Q: How does an antibody grip a surface where exposed hydrophobic side chains lie between lysines on a helix and glutamates on neighboring strands? The target is small ribosomal subunit protein uS8 from Mesangiospermae.

Target: MVRISVLNDALKSMFNAEKRGKRQVMIRPSSKVIIKFLIVMQKHGYIGEFEYVDDHRSGKIVVELNGRLNKCGVISPRFDVGVKEIEGWTARLLPSRQFGYIVLTTSAGIMDHEEARRKNVGGKVLGFFY

Starting antibody Fv: VH: QVQLQESGPGLVKPSETLSLTCTVSGFSIQFRFWHWVRQAPGKGLEWLGVIFDEEYKWYNTPFTSRLTISVDTSKNQFSLKLSSVTAADTAVYYCARFGNFGLSHWGQGTLVTVSS VL: EIVLTQSPDFQSVTPKEKVTITCRASQSVDRRLHWYQQKPDQSPKLLIKHASTLMSGIPSRFSGSGSGTDFTLTINSLEAEDAATYYCQQHINFLSTFGQGTKLEIK

The two are predicted to dock like this:
Amino acid sequence: MVRISVLNDALKSMFNAEKRGKRQVMIRPSSKVIIKFLIVMQKHGYIGEFEYVDDHRSGKIVVELNGRLNKCGVISPRFDVGVKEIEGWTARLLPSRQFGYIVLTTSAGIMDHEEARRKNVGGKVLGFFY
Amino acid sequence: QVQLQESGPGLVKPSETLSLTCTVSGFSIQFRFWHWVRQAPGKGLEWLGVIFDEEYKWYNTPFTSRLTISVDTSKNQFSLKLSSVTAADTAVYYCARFGNFGLSHWGQGTLVTVSS
Amino acid sequence: EIVLTQSPDFQSVTPKEKVTITCRASQSVDRRLHWYQQKPDQSPKLLIKHASTLMSGIPSRFSGSGSGTDFTLTINSLEAEDAATYYCQQHINFLSTFGQGTKLEIK
């Protein structure tokens, strides 16, 4: 499973860069979990494009920022969340019921809470963005 | 230097499956987005799909029922299978890599002709 | 699906003239529009990313502009080597489409 500190550092870098008004941020090191989290964020329009760049180490990711990301972060520890418990987590973590997303790791992959509800799968909470 | 090379049969019979492989050299295939694009003779470019890994693939809508894109990390290759082909599938097929926020690296292309 | 429509389909151009090619998207793509050049019997080559950013090694006579739905590729002072087909491309939410292409010939 992905290291929580690596994902946390990536999301902090993105939040800090967005807060400073930067148009791009570099994330180092890269991992598949980070990229899959970014796929969910891009799907909902909270970031622009991103790409992996080989730096002859563990790689880096360049992410375009579009000014739409207000906050993102990891949840530690990764609590088990059943489908019925998702609503409680949205009430706790998100500013409103229809604003922002929780990202879960499930047996069917890394996805937002709306997709997890549609697929009727639970999993573990990774983080959030809004 | 990243190099991409398409390979596969140049002639495929109608109703059969077109199968192509793109061999990537100079870089690991992992952590990147790999594309297939085709071009019918005298026509424009047509995007077919993209793969990150077996979990994350996206296909152009007309092809979702016939197209499979796969990756083989042990051979540093990704592949395309297009089932139930017709003469309309005759084209030059390109593999390409997403980089510098566009399709920055392309293979040389391979012509596949669908004919009896 | 986002449809990209280029204009013109074909243009015969005298050397040293200014050439303008347009690309119109069926819905907004912000600045995620890219331009490619394809010479006969060659693979496409990325010229311009994000509407206006020239790729390394591309002559400064090429420029791009636009955002949202309306985009242009401009060649200031056309050269003989610019005879090619030009495509616009969008890449939104991991899906992509190309315009139908614009063929430039030198005459």

A: It has to cover the nonpolar patch while giving nearby charges partners or access to water. Every structure here is a model, and every binding outcome a prediction rather than a measurement. Numbering is sequential along each chain.

Q: What does light-chain p.Phe94Leu do in the first trial?

A: It is computed to be neutral. Leucine keeps the packing against target Ile39 and Gln42 and trades Phe50 for Lys43, so a ring seems optional here. The starting design remains the running best.

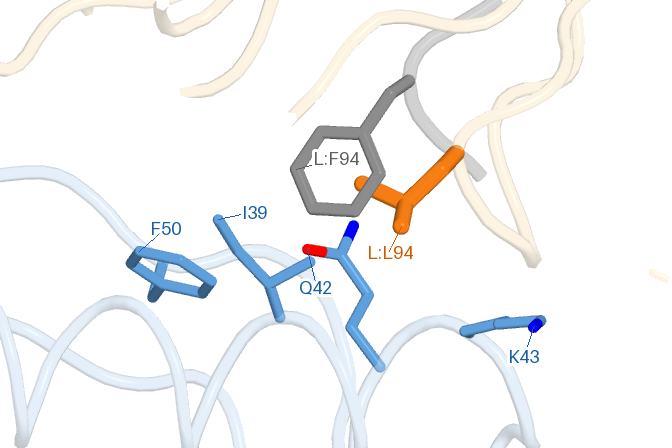
Light-chain p.Phe94Leu, with the old side chain gray, the new one orange, and target Ile39, Gln42, Lys43 and Phe50 blue. Throughout, dashed lines are the polar contacts of just the one model drawn; a bond that most other predictions lack is treated as absent in the text.

Q: And heavy-chain p.Phe31Tyr?

A: The prediction is essentially unchanged, so phenylalanine stays. Both rings lie against target Lys32, Ile35 and Tyr52, and the added hydroxyl finds no new partner.

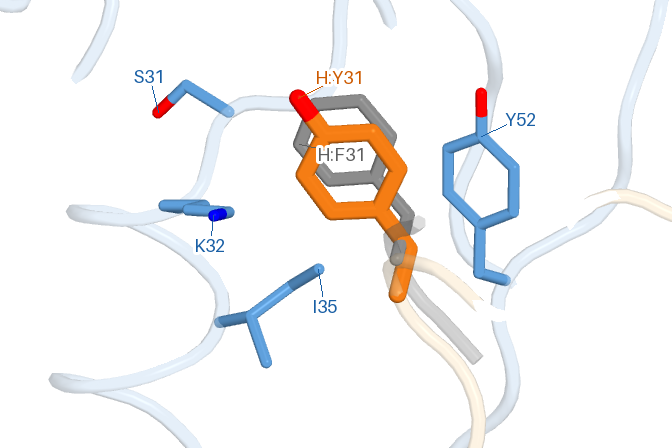
Heavy-chain p.Phe31Tyr with target Lys32, Ile35 and Tyr52.

Q: What about heavy-chain p.Phe101Arg?

A: This substitution is computed to be unfavorable and is dropped. In CDR-H3, phenylalanine covers target Glu49, Phe50, Glu51, Val62 and Glu64, while its backbone hydrogen-bonds to Glu51. Arginine exchanges all that for a hydrogen bond to target Gln24. Though acidic, this strand surface apparently suits a flat ring better than a flexible positive side chain.

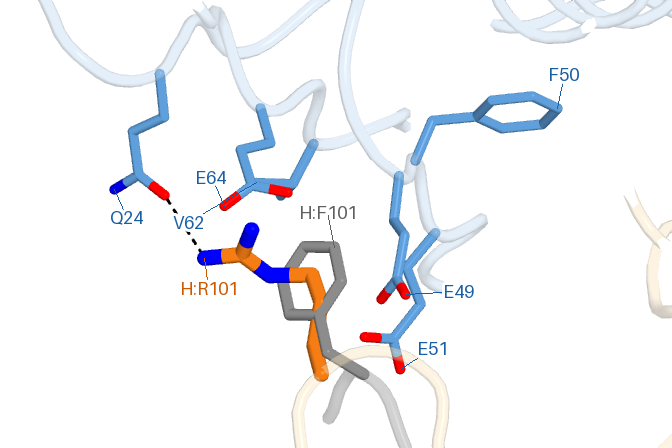
Heavy-chain p.Phe101Arg with target Gln24, Glu49, Glu51 and Val62.

Q: How does heavy-chain p.Gly99Ser fare?

A: It is computed to make little difference and is not kept. Glycine only grazes target Glu51, whereas serine hydrogen-bonds to it, perhaps merely replacing a bond to water.

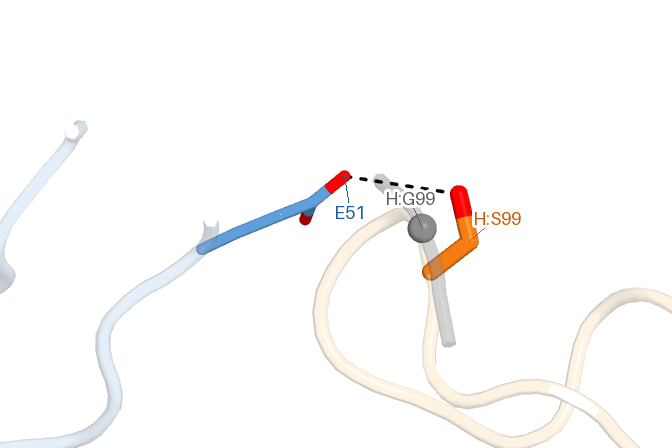
Heavy-chain p.Gly99Ser with target Glu51.

Q: What follows from heavy-chain p.Phe52Thr?

A: It is computed to be strongly unfavorable, so phenylalanine stays. The CDR-H2 ring rests on target Ile35, which a short, polar threonine may fail to cover. That explanation is tentative, because the variant cannot be placed reliably on the target.

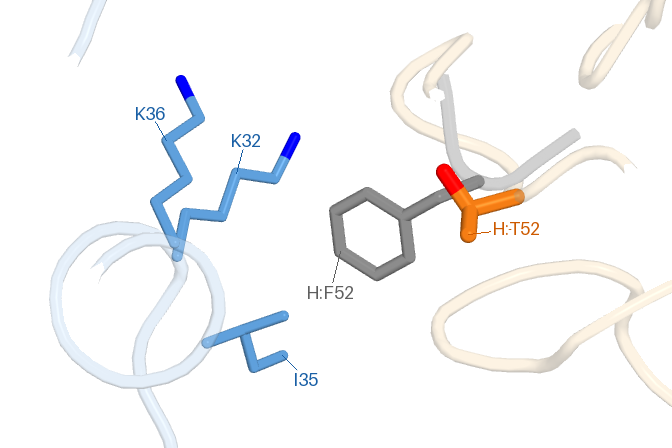
Heavy-chain p.Phe52Thr with target Lys32, Ile35 and Lys36.

Q: And heavy-chain p.Phe27Tyr?

A: The computed result is level with the running best, which stands. Phenylalanine touches target Asp54, while tyrosine makes no lasting contact, suggesting that this interaction contributes little.

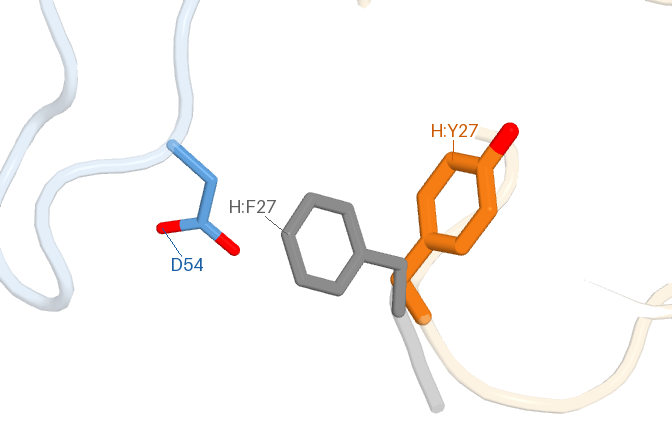
Heavy-chain p.Phe27Tyr with target Asp54.

Q: What does heavy-chain p.Gly99Lys do?

A: It is computed to be neutral, and glycine stays. Like glycine, lysine only brushes target Glu51, forming no salt bridge. Placing opposite charges near each other does not ensure that they pair.

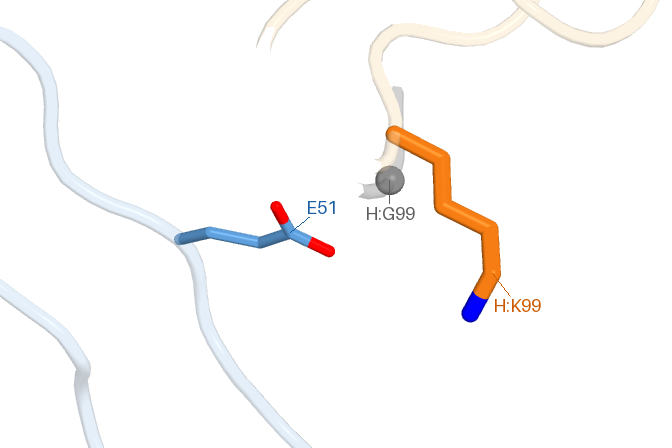
Heavy-chain p.Gly99Lys with target Glu51.

Q: How about heavy-chain p.Gln30Ala?

A: No real change is predicted. Glutamine scarcely reaches target Lys32 and alanine has no consistent contact, so there is probably little to lose. The running best is still the starting design.

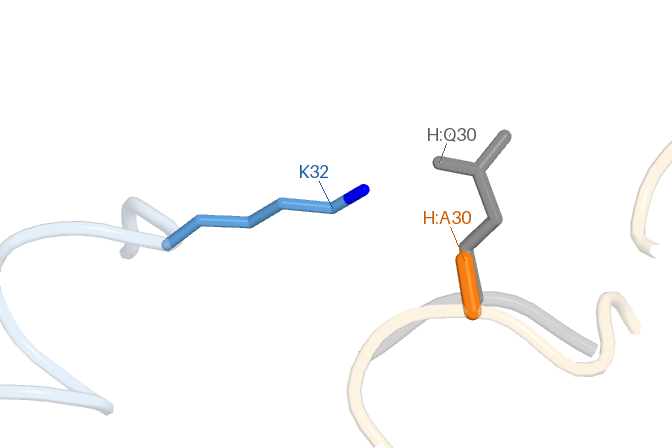
Heavy-chain p.Gln30Ala with target Lys32.

Q: What happens with light-chain p.Arg32Tyr?

A: This trial is computed to be favorable and becomes the running best. Tyrosine keeps arginine's packing on target Gly48 and Glu49 and extends it to Glu64.

Its neighbors adjust too. Light-chain Arg31 gains a salt bridge to target Glu64 and a hydrogen bond to the Leu65 backbone. Light-chain His34 gains a hydrogen bond to target Glu49, while light-chain His50 loses its bond to target Glu64. The benefit may come from both the ring's coverage and this rearranged polar network.

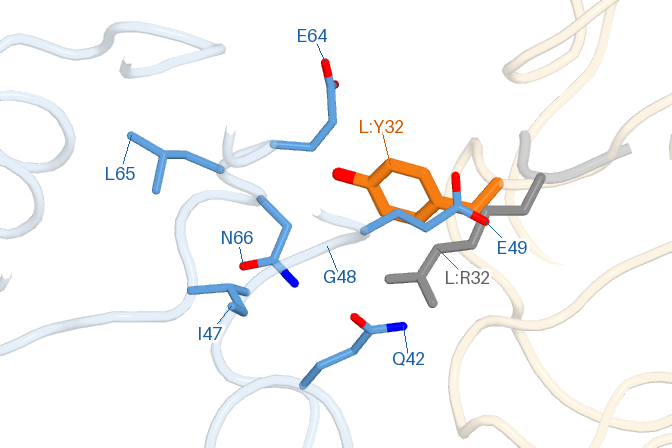
Light-chain p.Arg32Tyr with target Gly48, Glu49, Glu64 and Leu65.

Q: And heavy-chain p.Arg32His?

A: Computed to be favorable, it joins the running best. Both side chains lie against target Tyr52, so the contacts do not explain the gain.

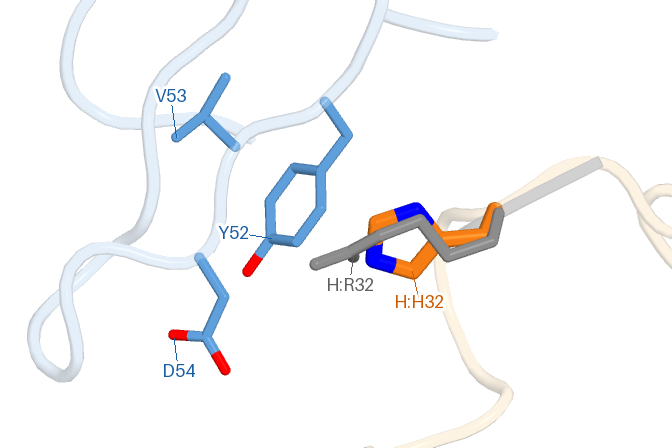
Heavy-chain p.Arg32His with target Tyr52, Val53 and Asp54.

Q: What about heavy-chain p.Phe98Ile?

A: The effect is computed to be strongly unfavorable, and the substitution is discarded. Phenylalanine presses against target Glu51, which isoleucine hardly reaches. The ring may also support the shape of CDR-H3, since that lost contact seems small for such a penalty.

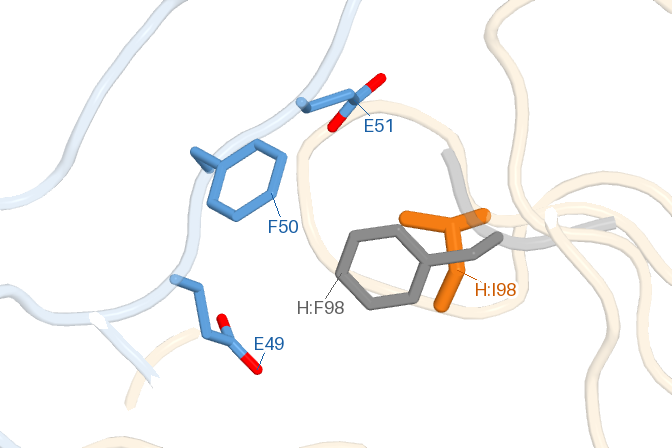
Heavy-chain p.Phe98Ile with target Glu49, Phe50 and Glu51.

Q: How do heavy-chain p.Phe31Trp, p.Glu55Thr and p.Tyr56Asp fare together?

A: The combination is computed to be favorable, and all three enter the running best. The larger tryptophan retains target Lys32, Ile35 and Tyr52 and adds Ser30 and Ser31. Threonine replaces glutamate's salt bridge to target Lys36 with a hydrogen bond. Aspartate forms a salt bridge with that lysine, where tyrosine only packs; it keeps contact with target Ile39 but loses tyrosine's hydrogen bond to the Ile110 backbone.

Elsewhere, heavy-chain Asp53 pairs with target Lys32, heavy-chain Phe52 reaches target Ile39, and heavy-chain Phe98 leaves target Glu51. Better charge pairing along the helix is plausible, but this trial alone cannot assign credit.

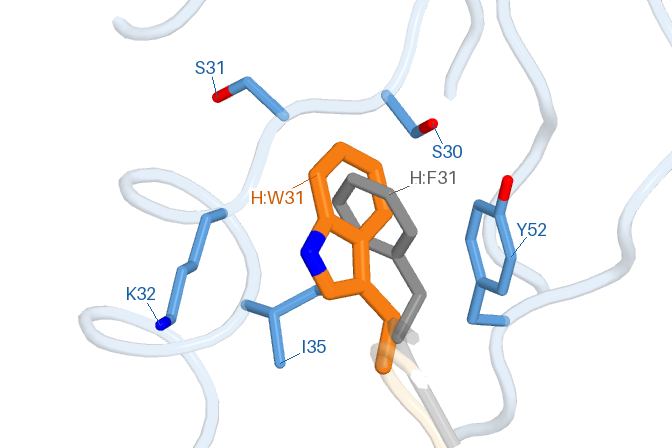
Heavy-chain p.Phe31Trp with target Ser30, Ser31, Lys32, Ile35 and Tyr52.

Q: What does the reversal, heavy-chain p.Trp31Phe, do alone?

A: It is computed to be neutral, so tryptophan stays. Phenylalanine gives up target Ser30 and Ser31 but holds the other contacts. The preceding gain therefore probably comes from heavy-chain Thr55, Asp56 or both.

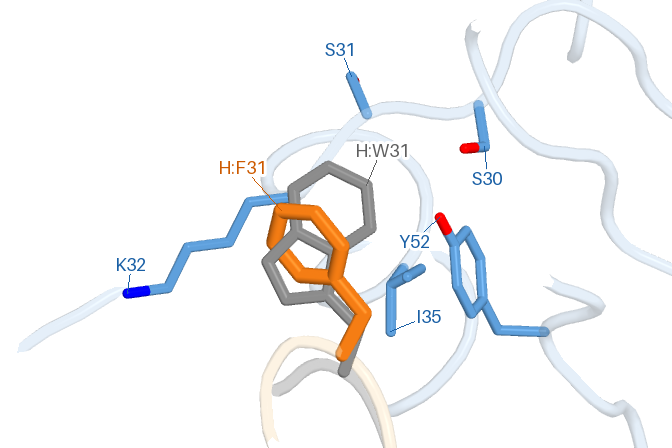
Heavy-chain p.Trp31Phe with target Ser30, Ser31, Lys32, Ile35 and Tyr52.

Q: And heavy-chain p.Phe52Leu with light-chain p.Tyr32Lys and p.His50Arg?

A: Together they are computed to be unfavorable, and none is kept. Phenylalanine by now spans target Lys32, Ile35, Lys36 and Ile39, whereas leucine only skims that helix. Lysine loses tyrosine's packing on target Gly48, Glu49 and Glu64, just grazing Gly48. Arginine forms salt bridges to both glutamates, where histidine hydrogen-bonds to target Glu49 and rests against Glu64. Heavy-chain Trp31 and Phe33 also lose contacts. Lost packing may outweigh the new charge pairs, though no single substitution can be blamed.

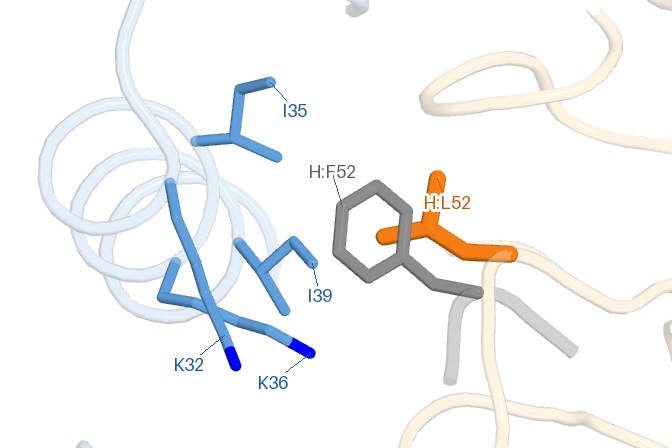
Heavy-chain p.Phe52Leu with target Lys32, Ile35, Lys36 and Ile39.

Q: Which design is best overall?

A: It carries light-chain p.Arg32Tyr and heavy-chain p.Phe31Trp, p.Arg32His, p.Glu55Thr and p.Tyr56Asp. Its binding is computed to be far more favorable than the starting design's, with a confidently modeled interface.

Final design: VH: QVQLQESGPGLVKPSETLSLTCTVSGFSIQWHFWHWVRQAPGKGLEWLGVIFDETDKWYNTPFTSRLTISVDTSKNQFSLKLSSVTAADTAVYYCARFGNFGLSHWGQGTLVTVSS VL: EIVLTQSPDFQSVTPKEKVTITCRASQSVDRYLHWYQQKPDQSPKLLIKHASTLMSGIPSRFSGSGSGTDFTLTINSLEAEDAATYYCQQHINFLSTFGQGTKLEIK

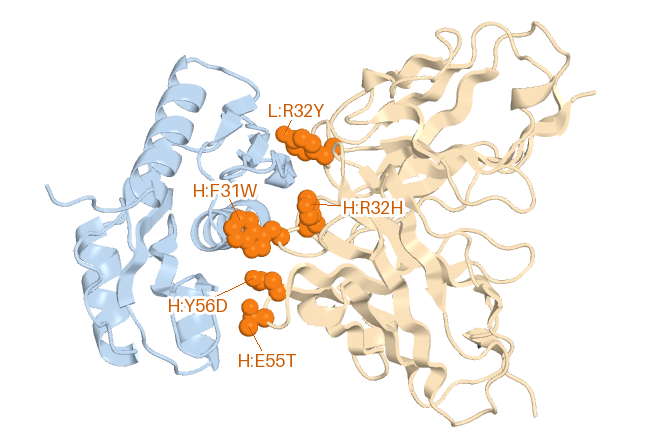
The final complex, with the target pale blue, the binder pale orange, and side chains that differ from the start as orange spheres.

Q: What does this target want from a binder?

A: The predictions favor aromatic packing bordered by polar partners. On the helix, that means heavy-chain Phe52 over target Ile35 and Ile39, supported by heavy-chain Phe33 and Trp58. Short acidic or polar side chains, heavy-chain Asp53, Thr55 and Asp56, meet target Lys32 and Lys36.

On the strands, they favor heavy-chain Phe98 and Phe101 and light-chain Tyr32 around target Glu49, Glu51 and Glu64, with heavy-chain His32 against target Tyr52. Heavy-chain position 31 accepts all three aromatic residues tried, and light-chain position 94 tolerates leucine. The substitutions at heavy-chain positions 27, 30 and 99 matter little.

The predictions disfavor shrinking heavy-chain Phe52 or Phe98, or trading the ring of heavy-chain Phe101 for a positive charge simply because the target surface is acidic.